Designing a nanobody against a phage head-tail connector protein

The target is the phage gp6-like head-tail connector protein from Parasutterella: MNERDSAAEVVTLEELKHHLRVEHDADDDLIQSFGLAAAEYAEHICDRQIVRRDDSLAVCDSISDVPASIKTWIKLYVTDLYERRSLTEGGEFKIRNYDHLLDRWIIYDRIKDHANS

The starting nanobody, numbered sequentially along its chain, is: DVQLVESGGGLVQPGGSLRLSCAASGFTLSSNWMGWFRQAPGKEREFIGGIVIFRGTPYYAVSVKGRFTISRDNSKNTLYLQMNSLRPEDTAVYYCAALVPYDRSSLTIKSYWGQGTLVTVSS

A model of the two together, with the target as the first chain:
Amino acid sequence: MNERDSAAEVVTLEELKHHLRVEHDADDDLIQSFGLAAAEYAEHICDRQIVRRDDSLAVCDSISDVPASIKTWIKLYVTDLYERRSLTEGGEFKIRNYDHLLDRWIIYDRIKDHANS
Amino acid sequence: DVQLVESGGGLVQPGGSLRLSCAASGFTLSSNWMGWFRQAPGKEREFIGGIVIFRGTPYYAVSVKGRFTISRDNSKNTLYLQMNSLRPEDTAVYYCAALVPYDRSSLTIKSYWGQGTLVTVSS
């Protein structure tokens, strides 16, 4: 089986920090981890790779071609995670509805050539 | 009822190793972002590393890269932190945390933290 990487750099750390208005470097590794998680979850929702690795139905071929709506979704999702990073007891948090930003890119009822593992 | 329980902390000499465990109940690890944090006395909590959803690819903070390894065992619903080449500055309470992916119908994110396990690195 071909090994598939996560969608590691769909939105750069610099772009994420700019969106979050974070000017220090103390949380760089955390923010990057949230960005990777958000990108991977966006690929899950859309049922396709965003930046192509081995998926013929990927959204685009390079990070420079990633649609703005997908980048915005990732930025908003990372914001929700980051604002809750300091809670020591945890919790359940309501968030804004921004999933429409992905709607154009979702593939429904997809049949994949390598569906078995 | 979701719980995260850390274990494996203790006293170790510099250069030594410890393996921390985070046992999860009430949800399945394979669908979550999970991470390790630490908090030294008088300092703010520091992210150490995490596992990104679906692939289980670990990501590490620069301060521990090459010395610490994160892994998971889905059959035991447990996240691990293998700590090698320990230094006195690694002394801290270590916490695991989980973020359950939001439910699109409920528009929520759930976050969970363990109670922590103390690691002391001292000669």

All structures and outcomes here are computed predictions, not laboratory measurements.

1. Problem: Is Trp33→Tyr + Arg104→Ser + Leu107→Gly in the binder beneficial, detrimental or neutral? Solution: Detrimental to predicted binding, so the starting design remains the incumbent, the best so far. In CDR1, tyrosine keeps the hydrogen bond to target Ser33 but trades target Leu30 for Leu87. In CDR3, Gly107 keeps its backbone bond to target Ile95, while Ser104 loses the salt bridge to target Asp99. That loss may matter, though the whole pose also shifts.

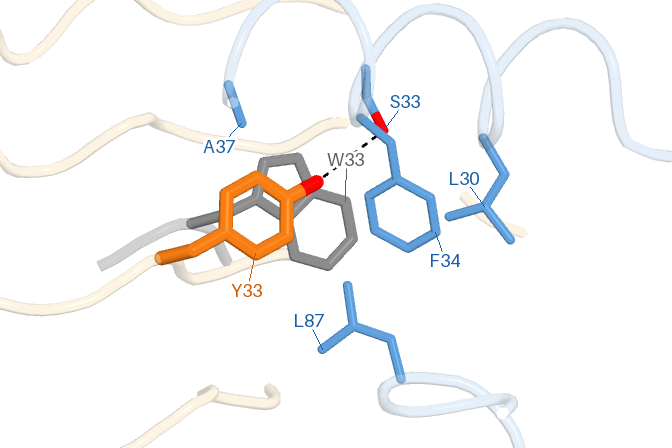
Trp33→Tyr, with the old side chain gray, the new one orange, and target Leu30, Ser33, Phe34, Ala37 and Leu87 blue. The close-ups each come from a single predicted structure, whose polar contacts are dashed; a bond that most other predictions lack is treated as absent in the text.

2. Problem: Is predicted binding lower or higher after Ile53→Ala + Tyr59→Ser? Solution: Higher, and this variant becomes the incumbent. Both changes shrink CDR2 side chains. Ala53 retains the backbone hydrogen bond to target Glu40. Ser59 exchanges tyrosine's packing against target Asp29, Gln32, Ser33 and Leu36 for a hydrogen bond to Ser33. A small hydroxyl may suit this polar spot, but either change could be responsible.

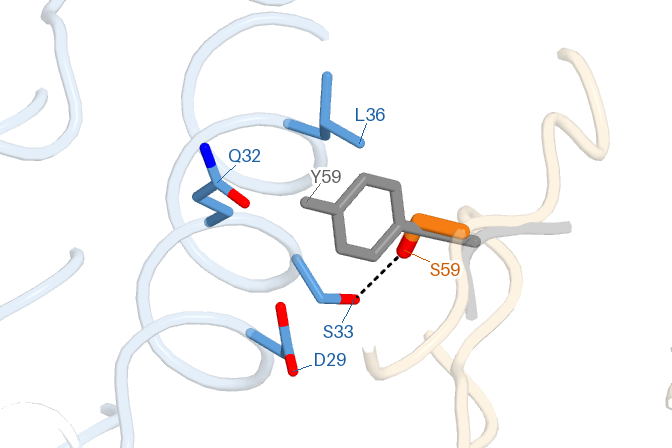
Tyr59→Ser beside target Asp29, Gln32, Ser33 and Leu36.

3. Problem: Does Trp33→Tyr + Arg55→Phe + Leu107→Gly cost anything in predicted binding? Solution: Yes, some is lost, and the incumbent stays. Tyr33 no longer reaches target Leu30, and Gly107 gives up target Asn97. In CDR2, Phe55 removes a positive charge near target Arg53 but loses arginine's packing and backbone bond with target Glu40. Binder Ala53 and Phe54 also lose contacts with Glu40, suggesting a loosened loop.

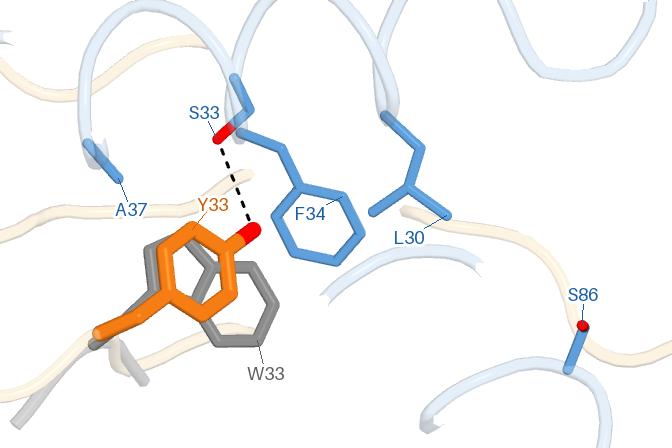
Trp33→Tyr among target Leu30, Ser33, Phe34, Ala37 and Ser86.

4. Problem: Does Gly50→Thr + Val52→Ile + Phe54→Arg give stronger modelled binding than the incumbent's? Solution: No, it weakens sharply, and the variant is dropped. In CDR2, Thr50 rests against target Ser33, Ile52 loses target Ala37, and Arg54 hydrogen-bonds to target His44 but leaves target Tyr41. Lost aromatic packing or added bulk against the helix could explain the fall.

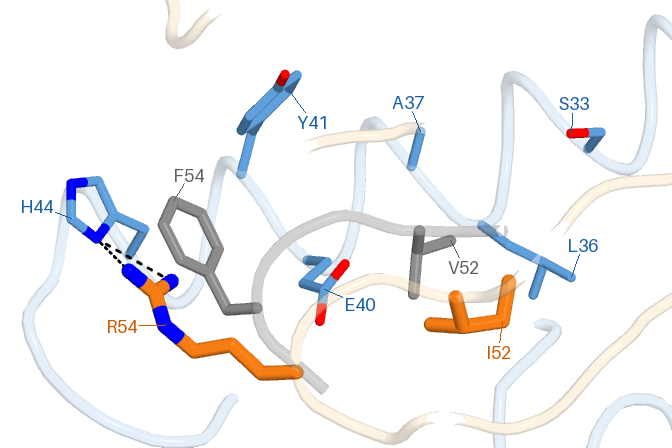
Phe54→Arg + Val52→Ile with target Leu36, Ala37, Glu40, Tyr41 and His44.

5. Problem: Is Gly50→Asp + Pro101→Met expected to enhance or reduce affinity? Solution: It is expected to reduce it, so neither change is kept. Asp50 gains a salt bridge to target Arg4 and a hydrogen bond to target Ser33. In CDR3, Met101 loses proline's packing on target Tyr41, while binder Trp33 and Phe37 lose target Ala37 and Leu30, respectively. The new polar bonds apparently do not repay the lost packing.

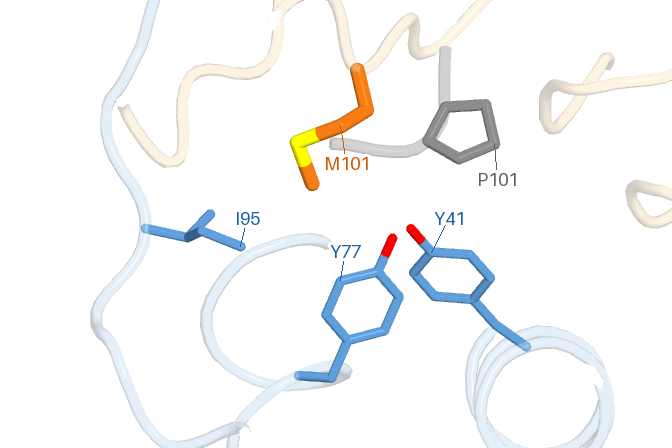
Pro101→Met near target Tyr41, Tyr77 and Ile95.

6. Problem: Is Val52→Ala + Ser59→Tyr + Leu99→Phe beneficial, detrimental or neutral? Solution: Neutral in the prediction, so the incumbent stands. Ala52 keeps only target Ala37, and Tyr59 swaps a hydrogen bond for packing. In CDR3, Phe99 retains target Phe34 and Leu81 and adds Arg84 and Arg85. Contacts with target Glu40 are lost at binder positions 53 to 55 and gained at Thr57, so gains and losses may cancel.

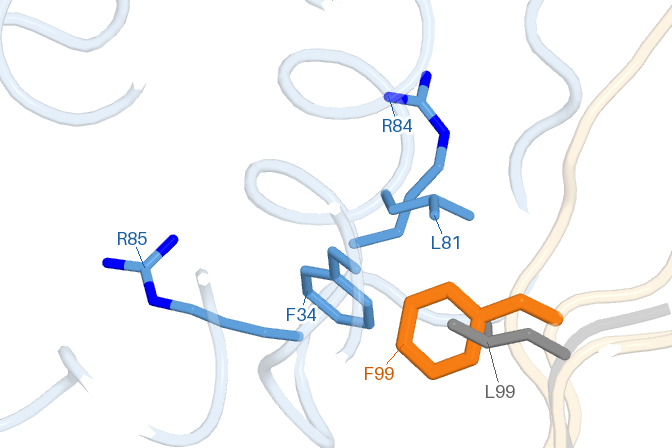
Leu99→Phe with target Phe34, Leu81, Arg84 and Arg85.

7. Problem: Is predicted binding lower or higher after Leu99→Ile + Ser106→Ile + Ile109→Leu? Solution: Neither; it is essentially the same, and these CDR3 changes are not adopted. Ile99 still meets target Phe34 and Leu81, and Ile106 keeps its backbone bond to target Lys94. Leu109 preserves its predecessor's contacts and adds target Tyr77. Positions 99 and 109 seem to tolerate similarly sized hydrophobic residues.

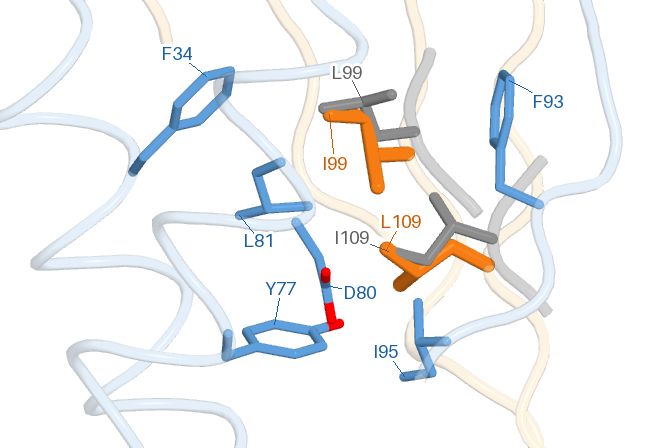
Ile109→Leu + Leu99→Ile among target Phe34, Tyr77, Asp80, Leu81, Phe93 and Ile95.

8. Problem: Does Ala53→Gly + Tyr102→Ala + Leu107→Gly cost any computed binding? Solution: Yes, it does, and the incumbent stays. Both glycines keep their backbone bonds. In CDR3, however, Ala102 forfeits tyrosine's packing against target Tyr41, Tyr77, Ile95 and Asp99, along with its hydrogen bonds. Removing a ring that offers both surface and a hydroxyl is the likeliest cause, though glycine's flexibility may contribute.

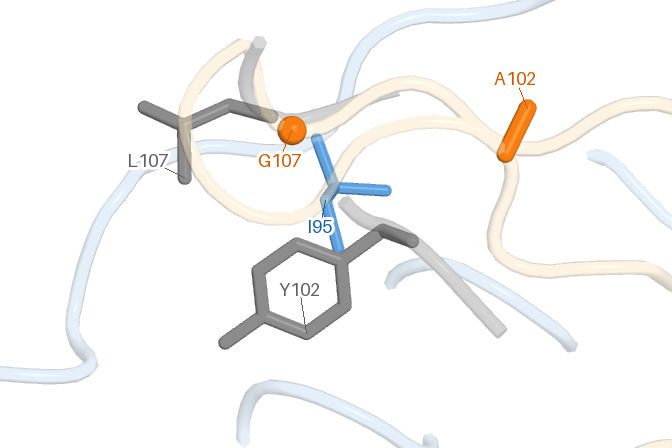
Tyr102→Ala + Leu107→Gly near target Ile95, with the old binder laid onto the new pose.

9. Problem: Does Trp33→Tyr + Lys110→Tyr bring stronger predicted binding? Solution: No, it weakens, and the variant is set aside. Tyr33 holds the hydrogen bond to target Ser33 but loses the hydrophobic target residues Leu30 and Phe34. In CDR3, Tyr110 lies against target Glu92 as lysine does, without the complementary charge. Either loss could matter.

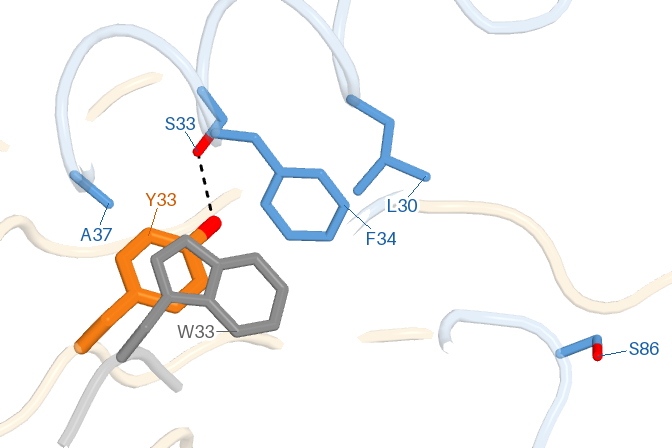
Trp33→Tyr beside target Leu30, Ser33, Phe34 and Ala37.

10. Problem: Is Trp33→Tyr + Pro58→Thr + Pro101→Ile expected to enhance or reduce affinity? Solution: It is expected to enhance it, making this the incumbent. Tyr33 keeps target Ser33, Phe34 and Ala37. Thr58 in CDR2 only grazes target Asp5 and Leu36, and Ile101 takes over proline's contact with target Tyr41. These contacts do not clearly explain the gain. Since Tyr33 also appears in losing variants, replacing the prolines may help by letting the loops settle differently.

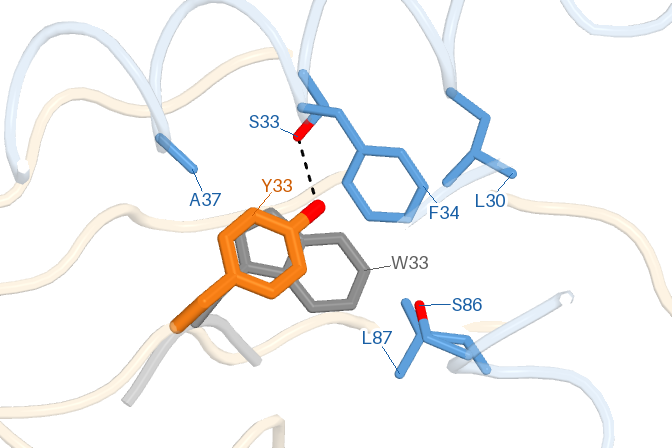
Trp33→Tyr with target Leu30, Ser33, Phe34, Ala37, Ser86 and Leu87.

11. Problem: Is Ala53→Gly + Ile101→Thr beneficial, detrimental or neutral? Solution: Detrimental in the model, so the incumbent holds. Position 53 only brushes target Glu40 before and after. The smaller, more polar Thr101 scarcely reaches target Tyr41, where isoleucine packs. That loss, or a floppier CDR2, may outweigh a new salt bridge from binder Arg55 to target Glu43.

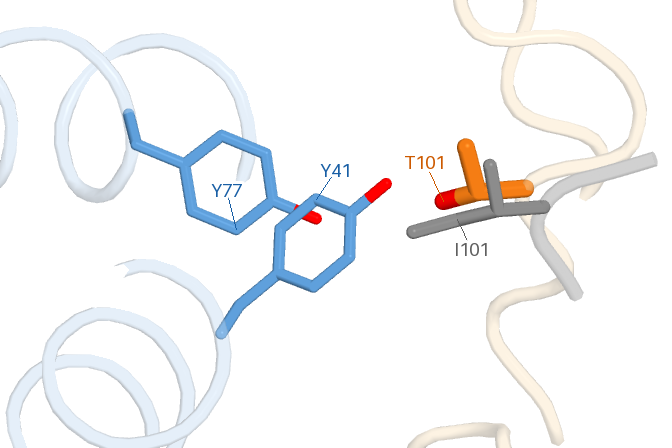
Ile101→Thr near target Tyr41 and Tyr77.

12. Problem: Is predicted binding lower or higher after Arg104→Phe + Leu107→Ile + Ser111→Leu? Solution: Much lower, and these CDR3 changes are discarded. Phe104 meets target Tyr41 but cannot form the salt bridge to Asp99, and Ile107 loses target Asn97. Leu111 touches target Leu87 but lacks the hydroxyl that bonds to the backbone of target Ser86, Glu89 and Gly91. Hydrophobic contact seems a poor substitute for these polar links.

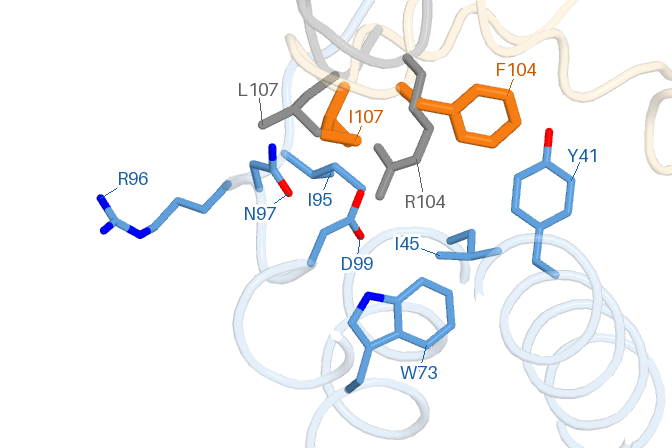
Leu107→Ile + Arg104→Phe among target Tyr41, Ile45, Ile95, Asn97 and Asp99.

13. Problem: Does Arg104→Gln + Ile109→Trp + Lys110→Tyr cost any modelled binding? Solution: Yes, it falls, and the incumbent remains. Uncharged Gln104 loses the bridge to target Asp99, and Tyr110 moves from target Glu92 to Gly91. Trp109 meets target Arg96 but abandons isoleucine's packing on target Tyr77 and Phe93 and its backbone pairing with Phe93. The pose shifts, perhaps to accommodate the bulky ring.

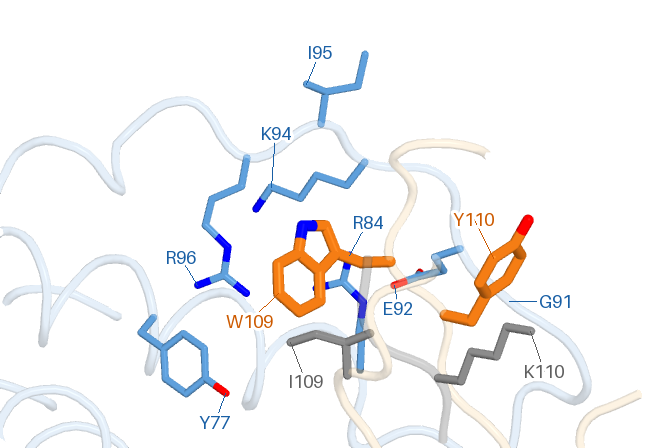
Ile109→Trp + Lys110→Tyr with target Tyr77, Gly91, Glu92 and Arg96.

14. Problem: Does Val52→Ala + Thr57→Ser + Leu107→Gly bring stronger predicted binding? Solution: Yes, and this variant becomes the incumbent. Ala52 keeps only target Ala37. In CDR2, where Thr57 merely skims target Leu36, Ser57 bonds to target Glu40 through both backbone and side chain. Gly107 sheds leucine's packing but retains the backbone pairing with target Ile95. The pose shifts, bringing binder Tyr33 onto target Leu81 and binder Phe54 onto target Tyr41. Together, the smaller side chains may permit a better fit.

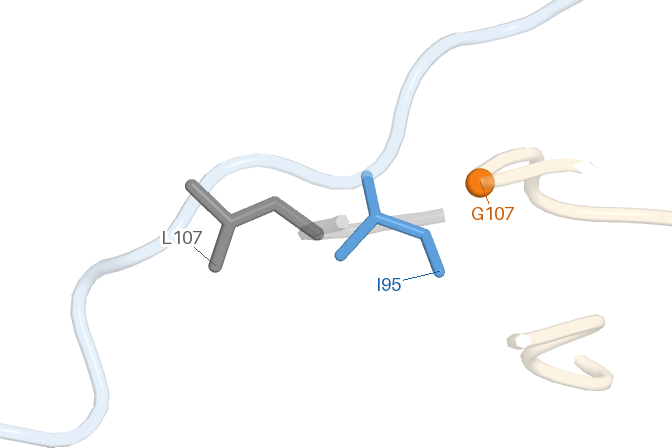
Leu107→Gly beside target Ile95, with the old binder laid onto the new pose.

15. Problem: Is Gly56→Lys + Leu99→Gln + Val100→Leu expected to enhance or reduce affinity? Solution: It is expected to reduce it greatly, and the incumbent stays. No reliable pose emerges, so the new contacts are unknown. In the incumbent, the backbone of CDR2's Gly56 bonds to target Glu40, Leu99 rests on target Phe34 and Arg85, and Val100 on target Asp80 and Leu81. Added bulk, or polarity at 99, might disrupt this arrangement.

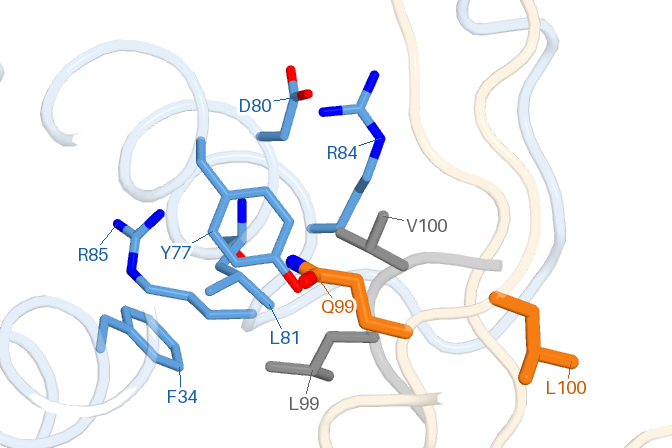
Leu99→Gln + Val100→Leu laid onto the earlier design's pose, near target Phe34, Asp80, Leu81 and Arg85.

16. Problem: Is Leu99→Trp + Val100→Tyr + Ile109→Trp beneficial, detrimental or neutral? Solution: Strongly detrimental to predicted binding, so nothing is carried forward. Trp99 adds hydrogen bonds to the backbone of target Leu81 and Arg84, and Tyr100 bonds to target Asp80. Yet Trp109 loses its backbone pairing with target Phe93, and binder positions 102, 104 and 109 all release target Ile95. Three large rings may pry CDR3 from that loop.

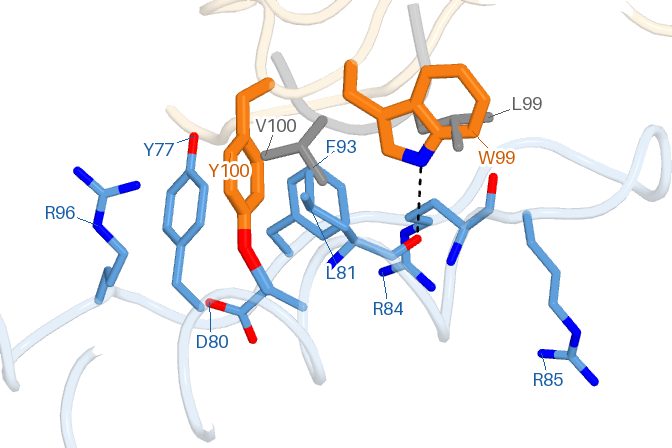
Val100→Tyr + Leu99→Trp among target Tyr77, Asp80, Leu81, Arg84 and Arg85.

17. Problem: Is predicted binding lower or higher after Arg55→Phe + Ser59→Tyr? Solution: Neither; it is about the same, and the incumbent is retained. Phe55 gives up salt bridges to target Glu40 and Glu43, but lies against both and His44, and removes the like charge near target Arg53. Tyr59 moves its hydrogen bond from target Ser33 to Glu40 and adds packing on Leu36 and Ala37. The trades appear to balance.

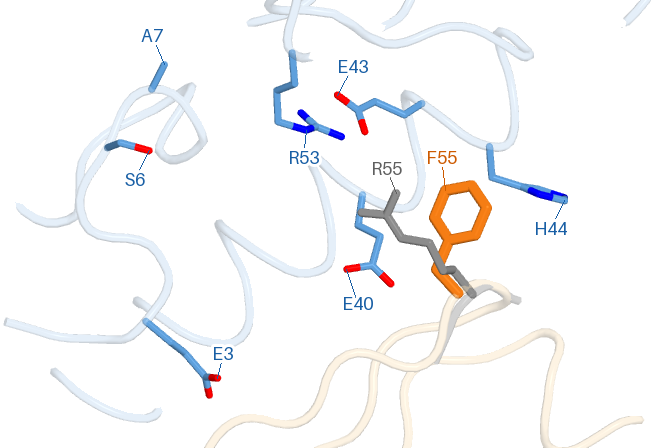
Arg55→Phe with target Glu40, Glu43, His44 and Arg53.

The best design overall is variant 14, carrying Trp33→Tyr + Val52→Ala + Ile53→Ala + Thr57→Ser + Pro58→Thr + Tyr59→Ser + Pro101→Ile + Leu107→Gly. It has a confidently modelled interface and is predicted to bind far better than the start: DVQLVESGGGLVQPGGSLRLSCAASGFTLSSNYMGWFRQAPGKEREFIGGIAAFRGSTSYAVSVKGRFTISRDNSKNTLYLQMNSLRPEDTAVYYCAALVIYDRSSGTIKSYWGQGTLVTVSS

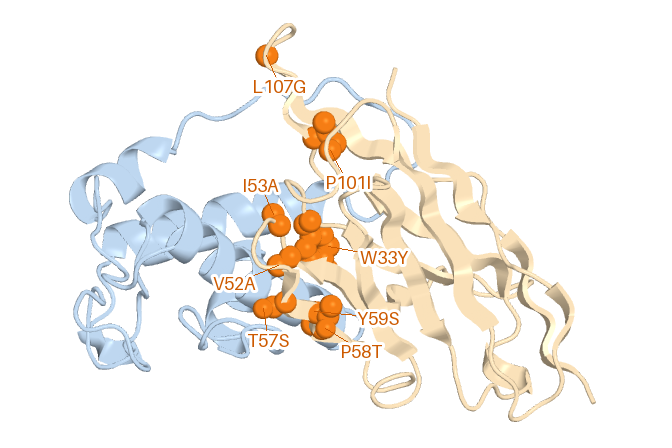
The final complex, with the target pale blue, the binder pale orange and side chains that differ from the start as orange spheres.

Along the target helix from Asp29 to His44, the predictions favor aromatic binder residues at 33 and 54, with framework Phe37 and Phe47 covering target Leu30. They favor small residues at binder positions 50, 52, 53 and 57, with CDR2 offering hydrogen bonds to target Glu40. Serine suits position 59, although tyrosine is tolerated in some combinations.

In CDR3, they favor moderately sized hydrophobic residues at 99, 100 and 109, facing target Phe34, Leu81 and Ile95, along with Ile101 and Tyr102. Binder positions 107 and 109 pair with the backbone of target Ile95 and Phe93, and 107 needs no side chain to do so. Every variant replacing binder Arg104, Lys110 or Ser111 fares worse, though no change is tested alone. The predictions argue against tryptophan at 109, stripping the ring from 54 or 102, and gaining side-chain contacts at the expense of the backbone pairing with the target's loop.